# Designing a minibinder for a fungal lipase-type domain

The target is a protein containing a fungal lipase-type domain. Its binding site is made mostly of helices and loops, with aromatic, aliphatic and proline side chains interspersed with charged ones.

Target sequence: MSPLDYAKLAQEAYTAKPDIGDPDSASRAIVRQTSAGLCVAFPGTDNADCWGADFDVLPVAVPGAGEVHRGFLDAWRAISVSVLAAVAGRPVTLVGHSLGAAIALMAAMDMTVSGNPPAAVFGFEPPRVSPDLTIRTLLAKVPVHLYKNGLDLVPDVPPGWHHAGLLTHIGKPVLPFPNVRDHSIARVIAALA

Starting binder, 63 residues: MDYETMKAAVERMLARGEDPLELLRQLSAIFPRRARAGNPLAARESYMVLGAAFVVLEAEERQ

The two are predicted to dock like this:
């Protein structure tokens, strides 16, 4: 399984009938068997109102993980029981784009705090998930692969916050800055191809 | 300013054929400084800029 293969699963998560959660919900997932084992992929949202109004960005303390974005944590918790049941303690790769990358990282945090870390995380165009570095330290032994395409603004916000891992920069920047043109999963796939 | 007010302002600029890029640049430059100054609203404000950027993108895709 290459990063391109995982990006295609992240793309599939947008349009496929979800295995977990409501098709109309931001909190949903698909479950796939792959050549690298079990994969759970979470879709994102490109809805302007979702970013501008709906997310509760206030940080919330999670024991063992520091402070994290409340909205992303809530989105994960809406489906966490169902996802954990479907995984059933097996090794799993968590995959997501945009909000889905944030949910995948909250899942990785939750599993790691519980003593059953994921096998890997692939996050495409992730927002910053924490005002502190605790989640990055928590996930230090988890293979966390995060990608920023071009000059996509999503991975740059909130200012002063941190990613849960190191970014790999891909693609060619699209001007003018600031913009979100490089955010689309289709452009991420093109940059990885 | 709240998100709905900012969204309406961006939409009016687009309807008049104006380019909201300068507004996005000013807002995106201000919020990192506000965060460093300890402004508790800086994270929320950066998300409003993100929402505005998606309004612009959605309008371009309809063109």
């Amino acid at each position: 399984m290459s990063p391109l293969d995982y990006a295609k699963l992240a793309q599939e998560a947008y349009t496929a009938k979800p295995d977990i959660g409501d098709p109309d919900s931001a909190s949903r997932a698909i479950v796939r068997q792959t050549s690298a084992g079990l994969c759970v992929a979470f879709p994102g949202t490109d809805n302007a109102d979702c970013w501008g109004a709906d997310f509760d960005v206030l940080p919330v303390a999670v024991p063992g993980a520091g402070e994290v974005h409340r909205g992303f944590l809530d989105a994960w918790r809406a489906i966490s029981v169902s996802v954990l049941a479907a995984v059933a303690g097996r090794p799993v790769t968590l995959v997501g784009h945009s909000l889905g990358a944030a949910i995948a990282l909250m899942a990785a945090m939750d599993m790691t705090v519980s003593g059953n870390p994921p096998a890997a995380v692939f996050g495409f165009e992730p927002p910053r998930v924490s005002p502190d570095l605790t989640i990055r330290t928590l996930l230090a032994k988890v293979p966390v692969h995060l990608y920023k395409n071009g000059l996509d603004l999503v991975p740059d916000v909130p200012p002063g916050w941190h990613h849960a891992g190191l970014l790999t920069h891909i693609g060619k920047p699209v001007l003018p800055f600031p913009n979100v043109r490089d955010h689309s999963i289709a452009r991420v796939i093109a940059a990885l191809a | 300013m709240d998100y709905e007010t900012m969204k309406a302002a961006v939409e009016r600029m687009l309807a008049r054929g104006e380019d909201p890029l300068e507004l996005l640049r000013q807002l995106s430059a201000i919020f990192p400084r506000r965060a460093r100054a300890g402004n508790p609203l800086a994270a929320r404000e950066s998300y409003m800029v993100l929402g505005a950027a998606f309004v612009v993108l959605e309008a371009e895709e309809r063109q």

All structures and binding effects described here are computed, and none has been measured. Each design makes one replacement in the incumbent, the best binder so far, and is judged against it.

## Contacts around target V180 and R181

Binder L57, in helix 3, rests against target V180 and R181. What does shortening it with L57A do?

The replacement is predicted to be harmless, and the start remains the incumbent. Alanine only grazes target V180, so the leucine's extra contact seems to count for little.

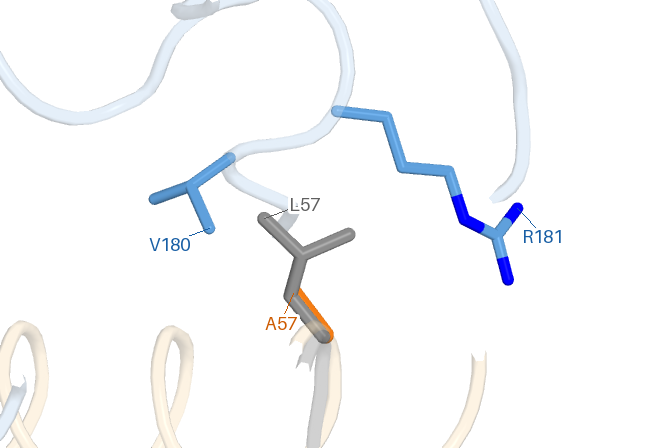
L57A is shown with the old side chain gray, the new one orange, and target V180 and R181 blue. Dashes in these pictures mark polar contacts in a single prediction; some don't hold up in repeat predictions, and the text doesn't count them.

In helix 2, binder L21 lies against target P176. How does the acidic replacement L21D fare?

It is predicted to be very helpful, and this design becomes the incumbent. The aspartate touches target L175 and forms a salt bridge with target R181, a charge pairing that probably drives the gain. Nearby contacts shift too: binder L24 meets target R181, and binder S28 hydrogen-bonds to the backbone of target P178. Binder R25 leaves target P178 and trades its backbone hydrogen bond with target F177 for packing, while binder R44 loses its bond to the backbone of target F55.

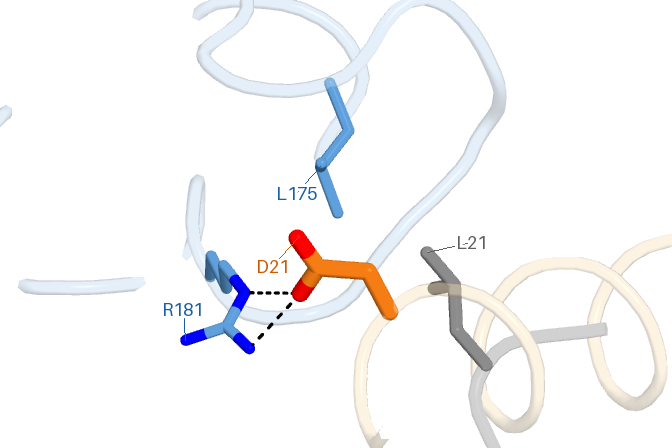
L21D appears beside target L175 and R181, with the old binder laid onto the new pose.

Binder A53, in helix 3, touches target V180. What follows from lengthening it with A53Q?

The change is predicted to be helpful and is carried forward. Glutamine reaches target L153, N179 and V180 and hydrogen-bonds to the V180 backbone. Its length and amide tip likely supply contacts that a methyl group cannot.

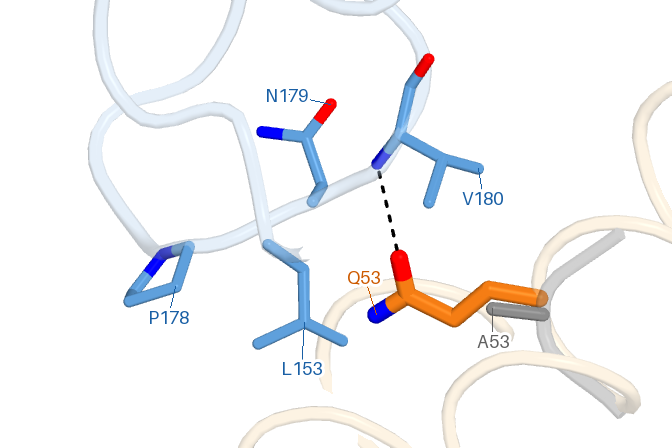
A53Q is shown among target L153, P178, N179 and V180.

## Along binder helix 2

Binder L23 has no lasting contact with the target. Does L23I matter?

This swap is predicted to be harmless, and the incumbent stays. Isoleucine also makes no steady contact, which may explain the tie, although binder Q53 slips off target L153.

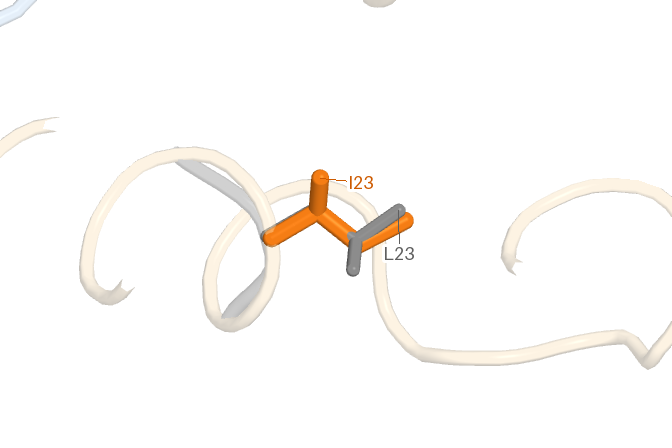
L23I is shown with no target residue near enough to draw.

Binder R25 leans on target F177. What happens when R25L removes its charge?

The prediction is neutral, so arginine remains. Leucine meets the same ring, and binder A37 picks up target G160. The contact with target F177 apparently needs only a stretch of hydrocarbon.

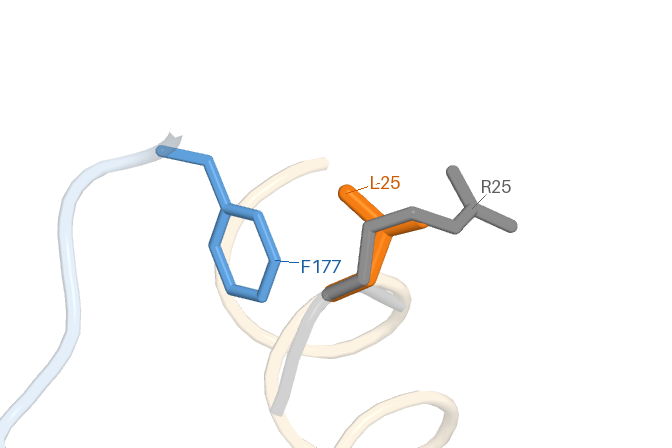
R25L is shown next to target F177.

Binder F31 covers target L153, D156, V157 and P159. How does the flexible chain of F31M compare?

Methionine is predicted to be harmless but is not adopted. It keeps only target L153 and V157, and binder L50 loses target V157. Partial coverage of this patch seems sufficient.

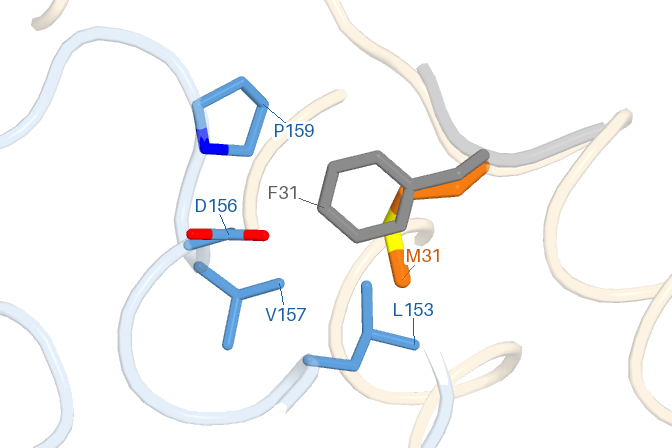
F31M appears with target L153, D156, V157 and P159.

## Around target W51 and L153

Binder M48, in helix 3, only brushes target G52. What comes of the smaller, polar M48S?

It is predicted to be very harmful and is dropped. No reliable bound arrangement emerges. So faint a contact does not explain the loss, though methionine may support the binder's own fold.

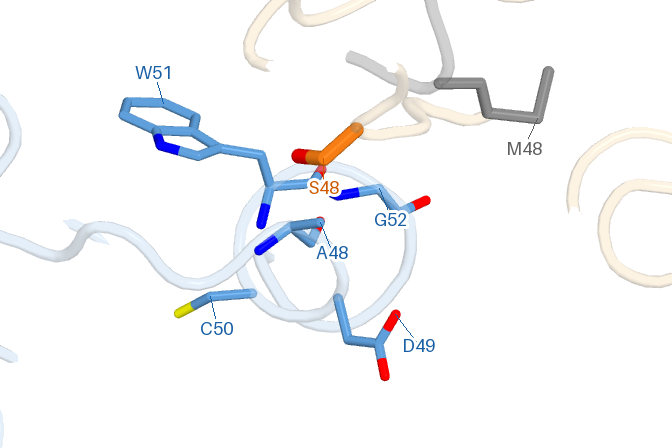
M48S is laid onto the earlier pose near target A48, D49, C50, W51 and G52.

On the same helix, binder L50 sits among target W51, L153, V154 and V157. What does the aromatic L50Y do here?

Leucine stays, because tyrosine is predicted to be strongly harmful. The ring keeps these neighbors except target L153; meanwhile binder R44 gains target V57 and binder F31 loses target D156. A bulky ring with a hydroxyl probably fits this nonpolar hollow poorly.

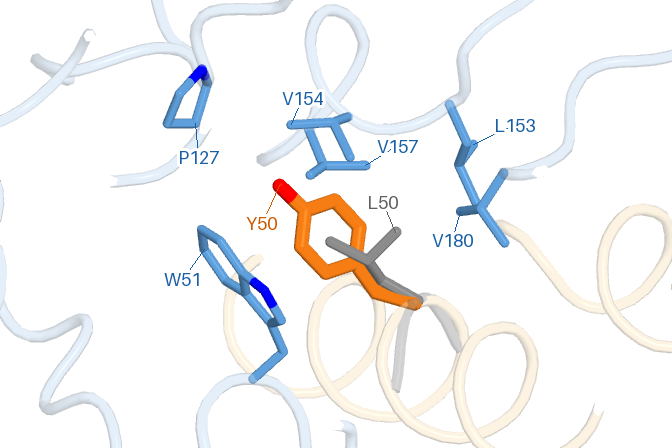
L50Y is shown with target W51, P127, L153, V154, V157 and V180.

Binder E58, late in helix 3, touches target A48 and hydrogen-bonds to its backbone. How does the nonpolar E58L perform?

The replacement is predicted to be very harmful and is set aside. The binder can no longer be placed with confidence. Leucine's side chain cannot hydrogen-bond, so the loss of a polar anchor is a plausible cause.

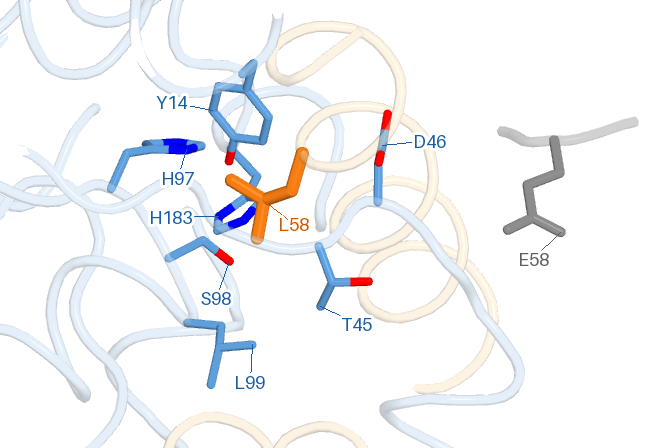
E58L is laid onto the earlier pose near target residues including D46, H97, S98 and H183.

Back in helix 2, binder F31 still spans target L153, D156, V157 and P159. What about a more polar ring, F31H?

Histidine is predicted to be harmless, leaving the incumbent in place. Like methionine, it holds target L153 and V157, again suggesting a tolerant position. Binder L50 loses target V157, and binder Q53 loses target L153.

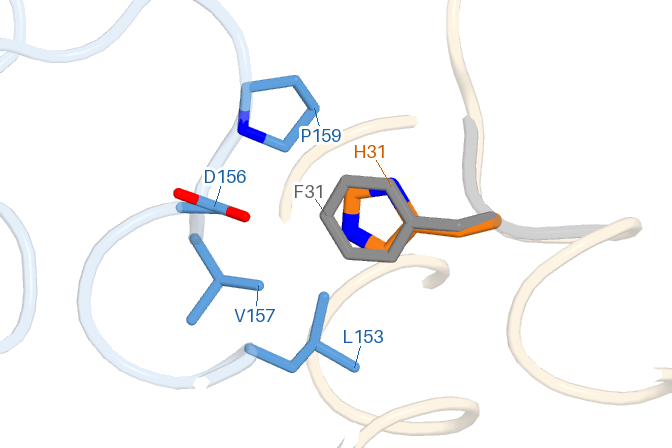
F31H is shown against target L153, D156, V157 and P159.

## Binder loops and the interface rim

Binder A42, in the loop before helix 3, grazes target P159. What is the effect of adding a hydroxyl with A42S?

Serine is predicted to be helpful and joins the incumbent. It has no steady target contact itself. Binder A43 gains target W161 and binder V55 gains target A48, while binder F31, A35 and L50 lose target D156, P159 and V157, respectively. The contacts offer no clear explanation, though the loop may settle differently.

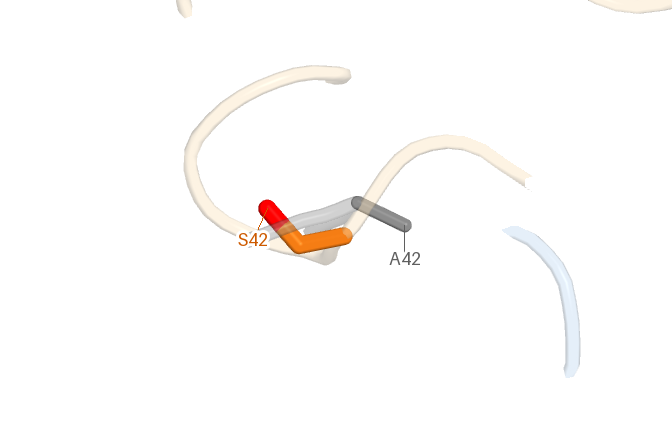
A42S is shown with no target residue in drawing range.

Binder D2, just before helix 1, makes no persistent target contact. Does neutralizing it with D2N change anything?

The change is predicted to be harmless and is not kept. Asparagine is equally unengaged, so this charge seems unimportant to the interface.

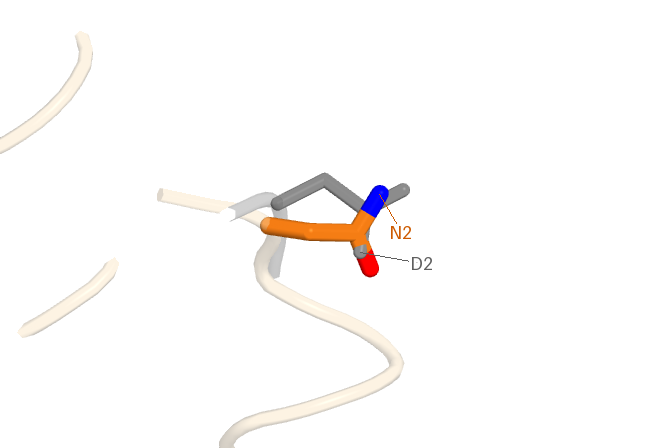
D2N appears without target residues, as none is close enough.

Binder R25, in helix 2, still lies on target F177. How does R25K, which keeps the charge, compare?

The predicted effect is neutral, and the incumbent stands. Lysine touches the same ring, presumably through its hydrocarbon stem.

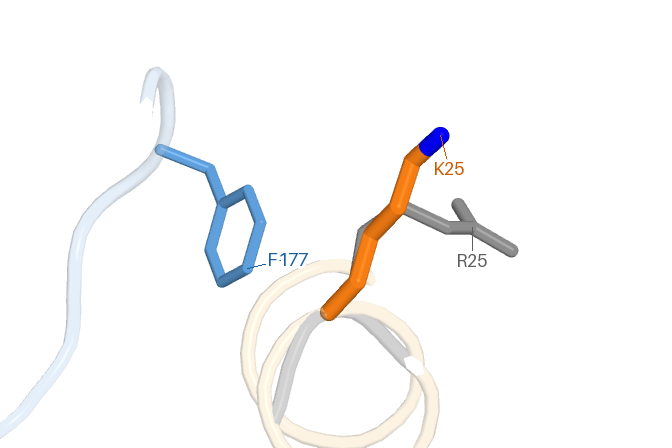
R25K is shown beside target F177.

Binder L41, a loop residue, only skims target P159. What does the larger L41F bring?

Phenylalanine is predicted to be harmful, so leucine is retained. The ring scarcely reaches target P159 either, and the contacts leave the decline unexplained.

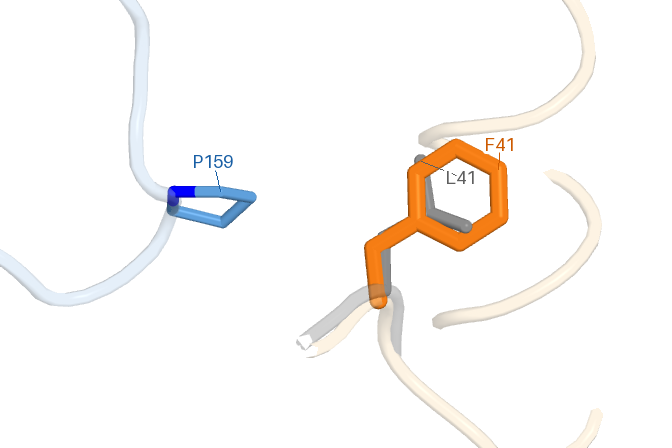
L41F is shown near target P159.

Binder V55, in helix 3, contacts target A48. What results from extending it with V55M?

This design ties with the incumbent: the replacement is predicted to be harmless and is left out. Methionine only brushes target A48, and binder Y3 loses its hydrogen bond to the backbone of target D49. Neither contact appears decisive.

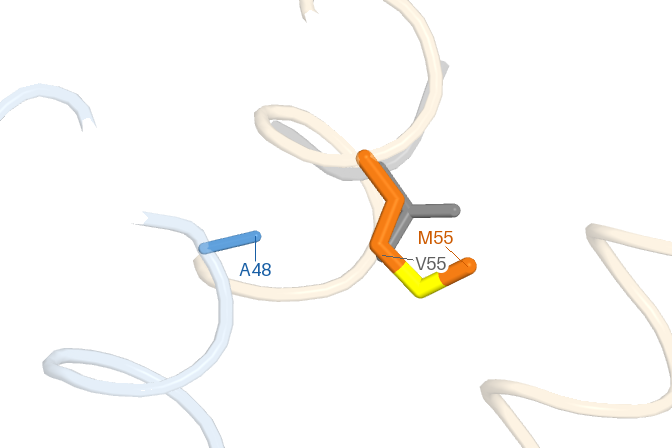
V55M appears next to target A48.

Binder A43, early in helix 3, nestles against target V57, P158 and W161. How does the branched A43V fare?

Valine is predicted to be harmless, and alanine stays. The same partners remain, while binder F54 loses target D46 and binder V55 loses target A48. There seems to be room for extra bulk but no reward for it.

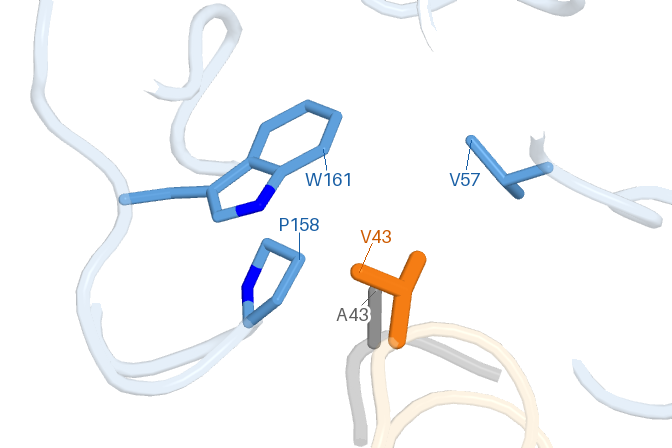
A43V is shown among target V57, P158 and W161.

Binder R25 continues to rest on target F177. What does R25L do now that the incumbent carries S42?

Once more it is predicted to be harmless and is not adopted. Leucine keeps the ring contact, and binder Q53 adds a hydrogen bond to the backbone of target P178. The similar showing of arginine, lysine and leucine suggests that charge matters little here.

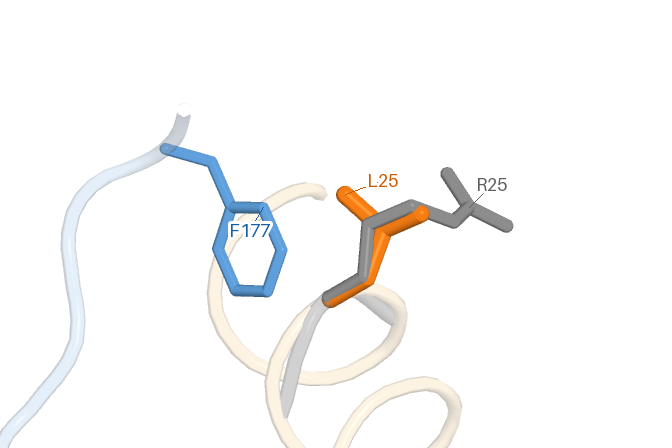
R25L is shown alongside target F177.

## What the target wants from a binder

The best design overall is L21D + A42S + A53Q, which is predicted to be far better than the start and has a confidently modelled interface.

Its sequence: MDYETMKAAVERMLARGEDPDELLRQLSAIFPRRARAGNPLSARESYMVLGAQFVVLEAEERQ

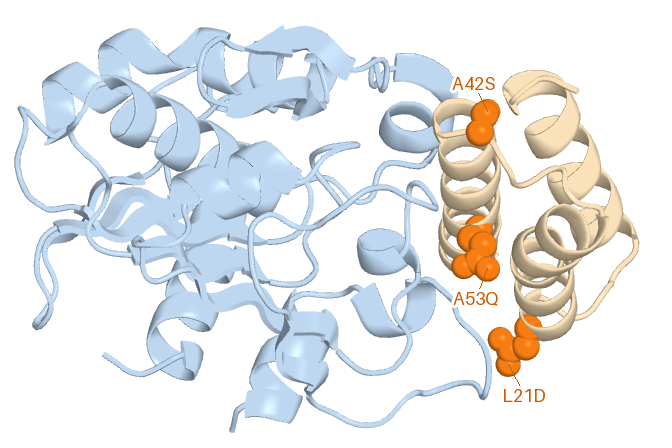
The final complex shows the target in pale blue, the binder in pale orange, and side chains that differ from the start as orange spheres.

The predictions favor a nonpolar center on binder helix 3, where Y47, L50 and F54 gather around target W51. Only L50 is varied among these, and there leucine is much preferred to tyrosine.

Around that center, they favor matched polar groups: an aspartate at binder position 21 for target R181, a glutamine at 53 for the backbone of target V180, and a glutamate at 58 for the backbone of target A48. Serine is favored at binder loop position 42, for unclear reasons. Binder Y3 and K7 engage target D49, and binder E60 pairs with target R181, though no design tests their worth.

Binder positions 2, 23, 25, 31, 43, 55 and 57 tolerate the replacements tried, without predicted gain. The predictions argue against tyrosine at 50, leucine at 58, serine at 48 and, less strongly, phenylalanine at 41. Binder M48 and L41 show that a residue with little target contact is not necessarily free to change.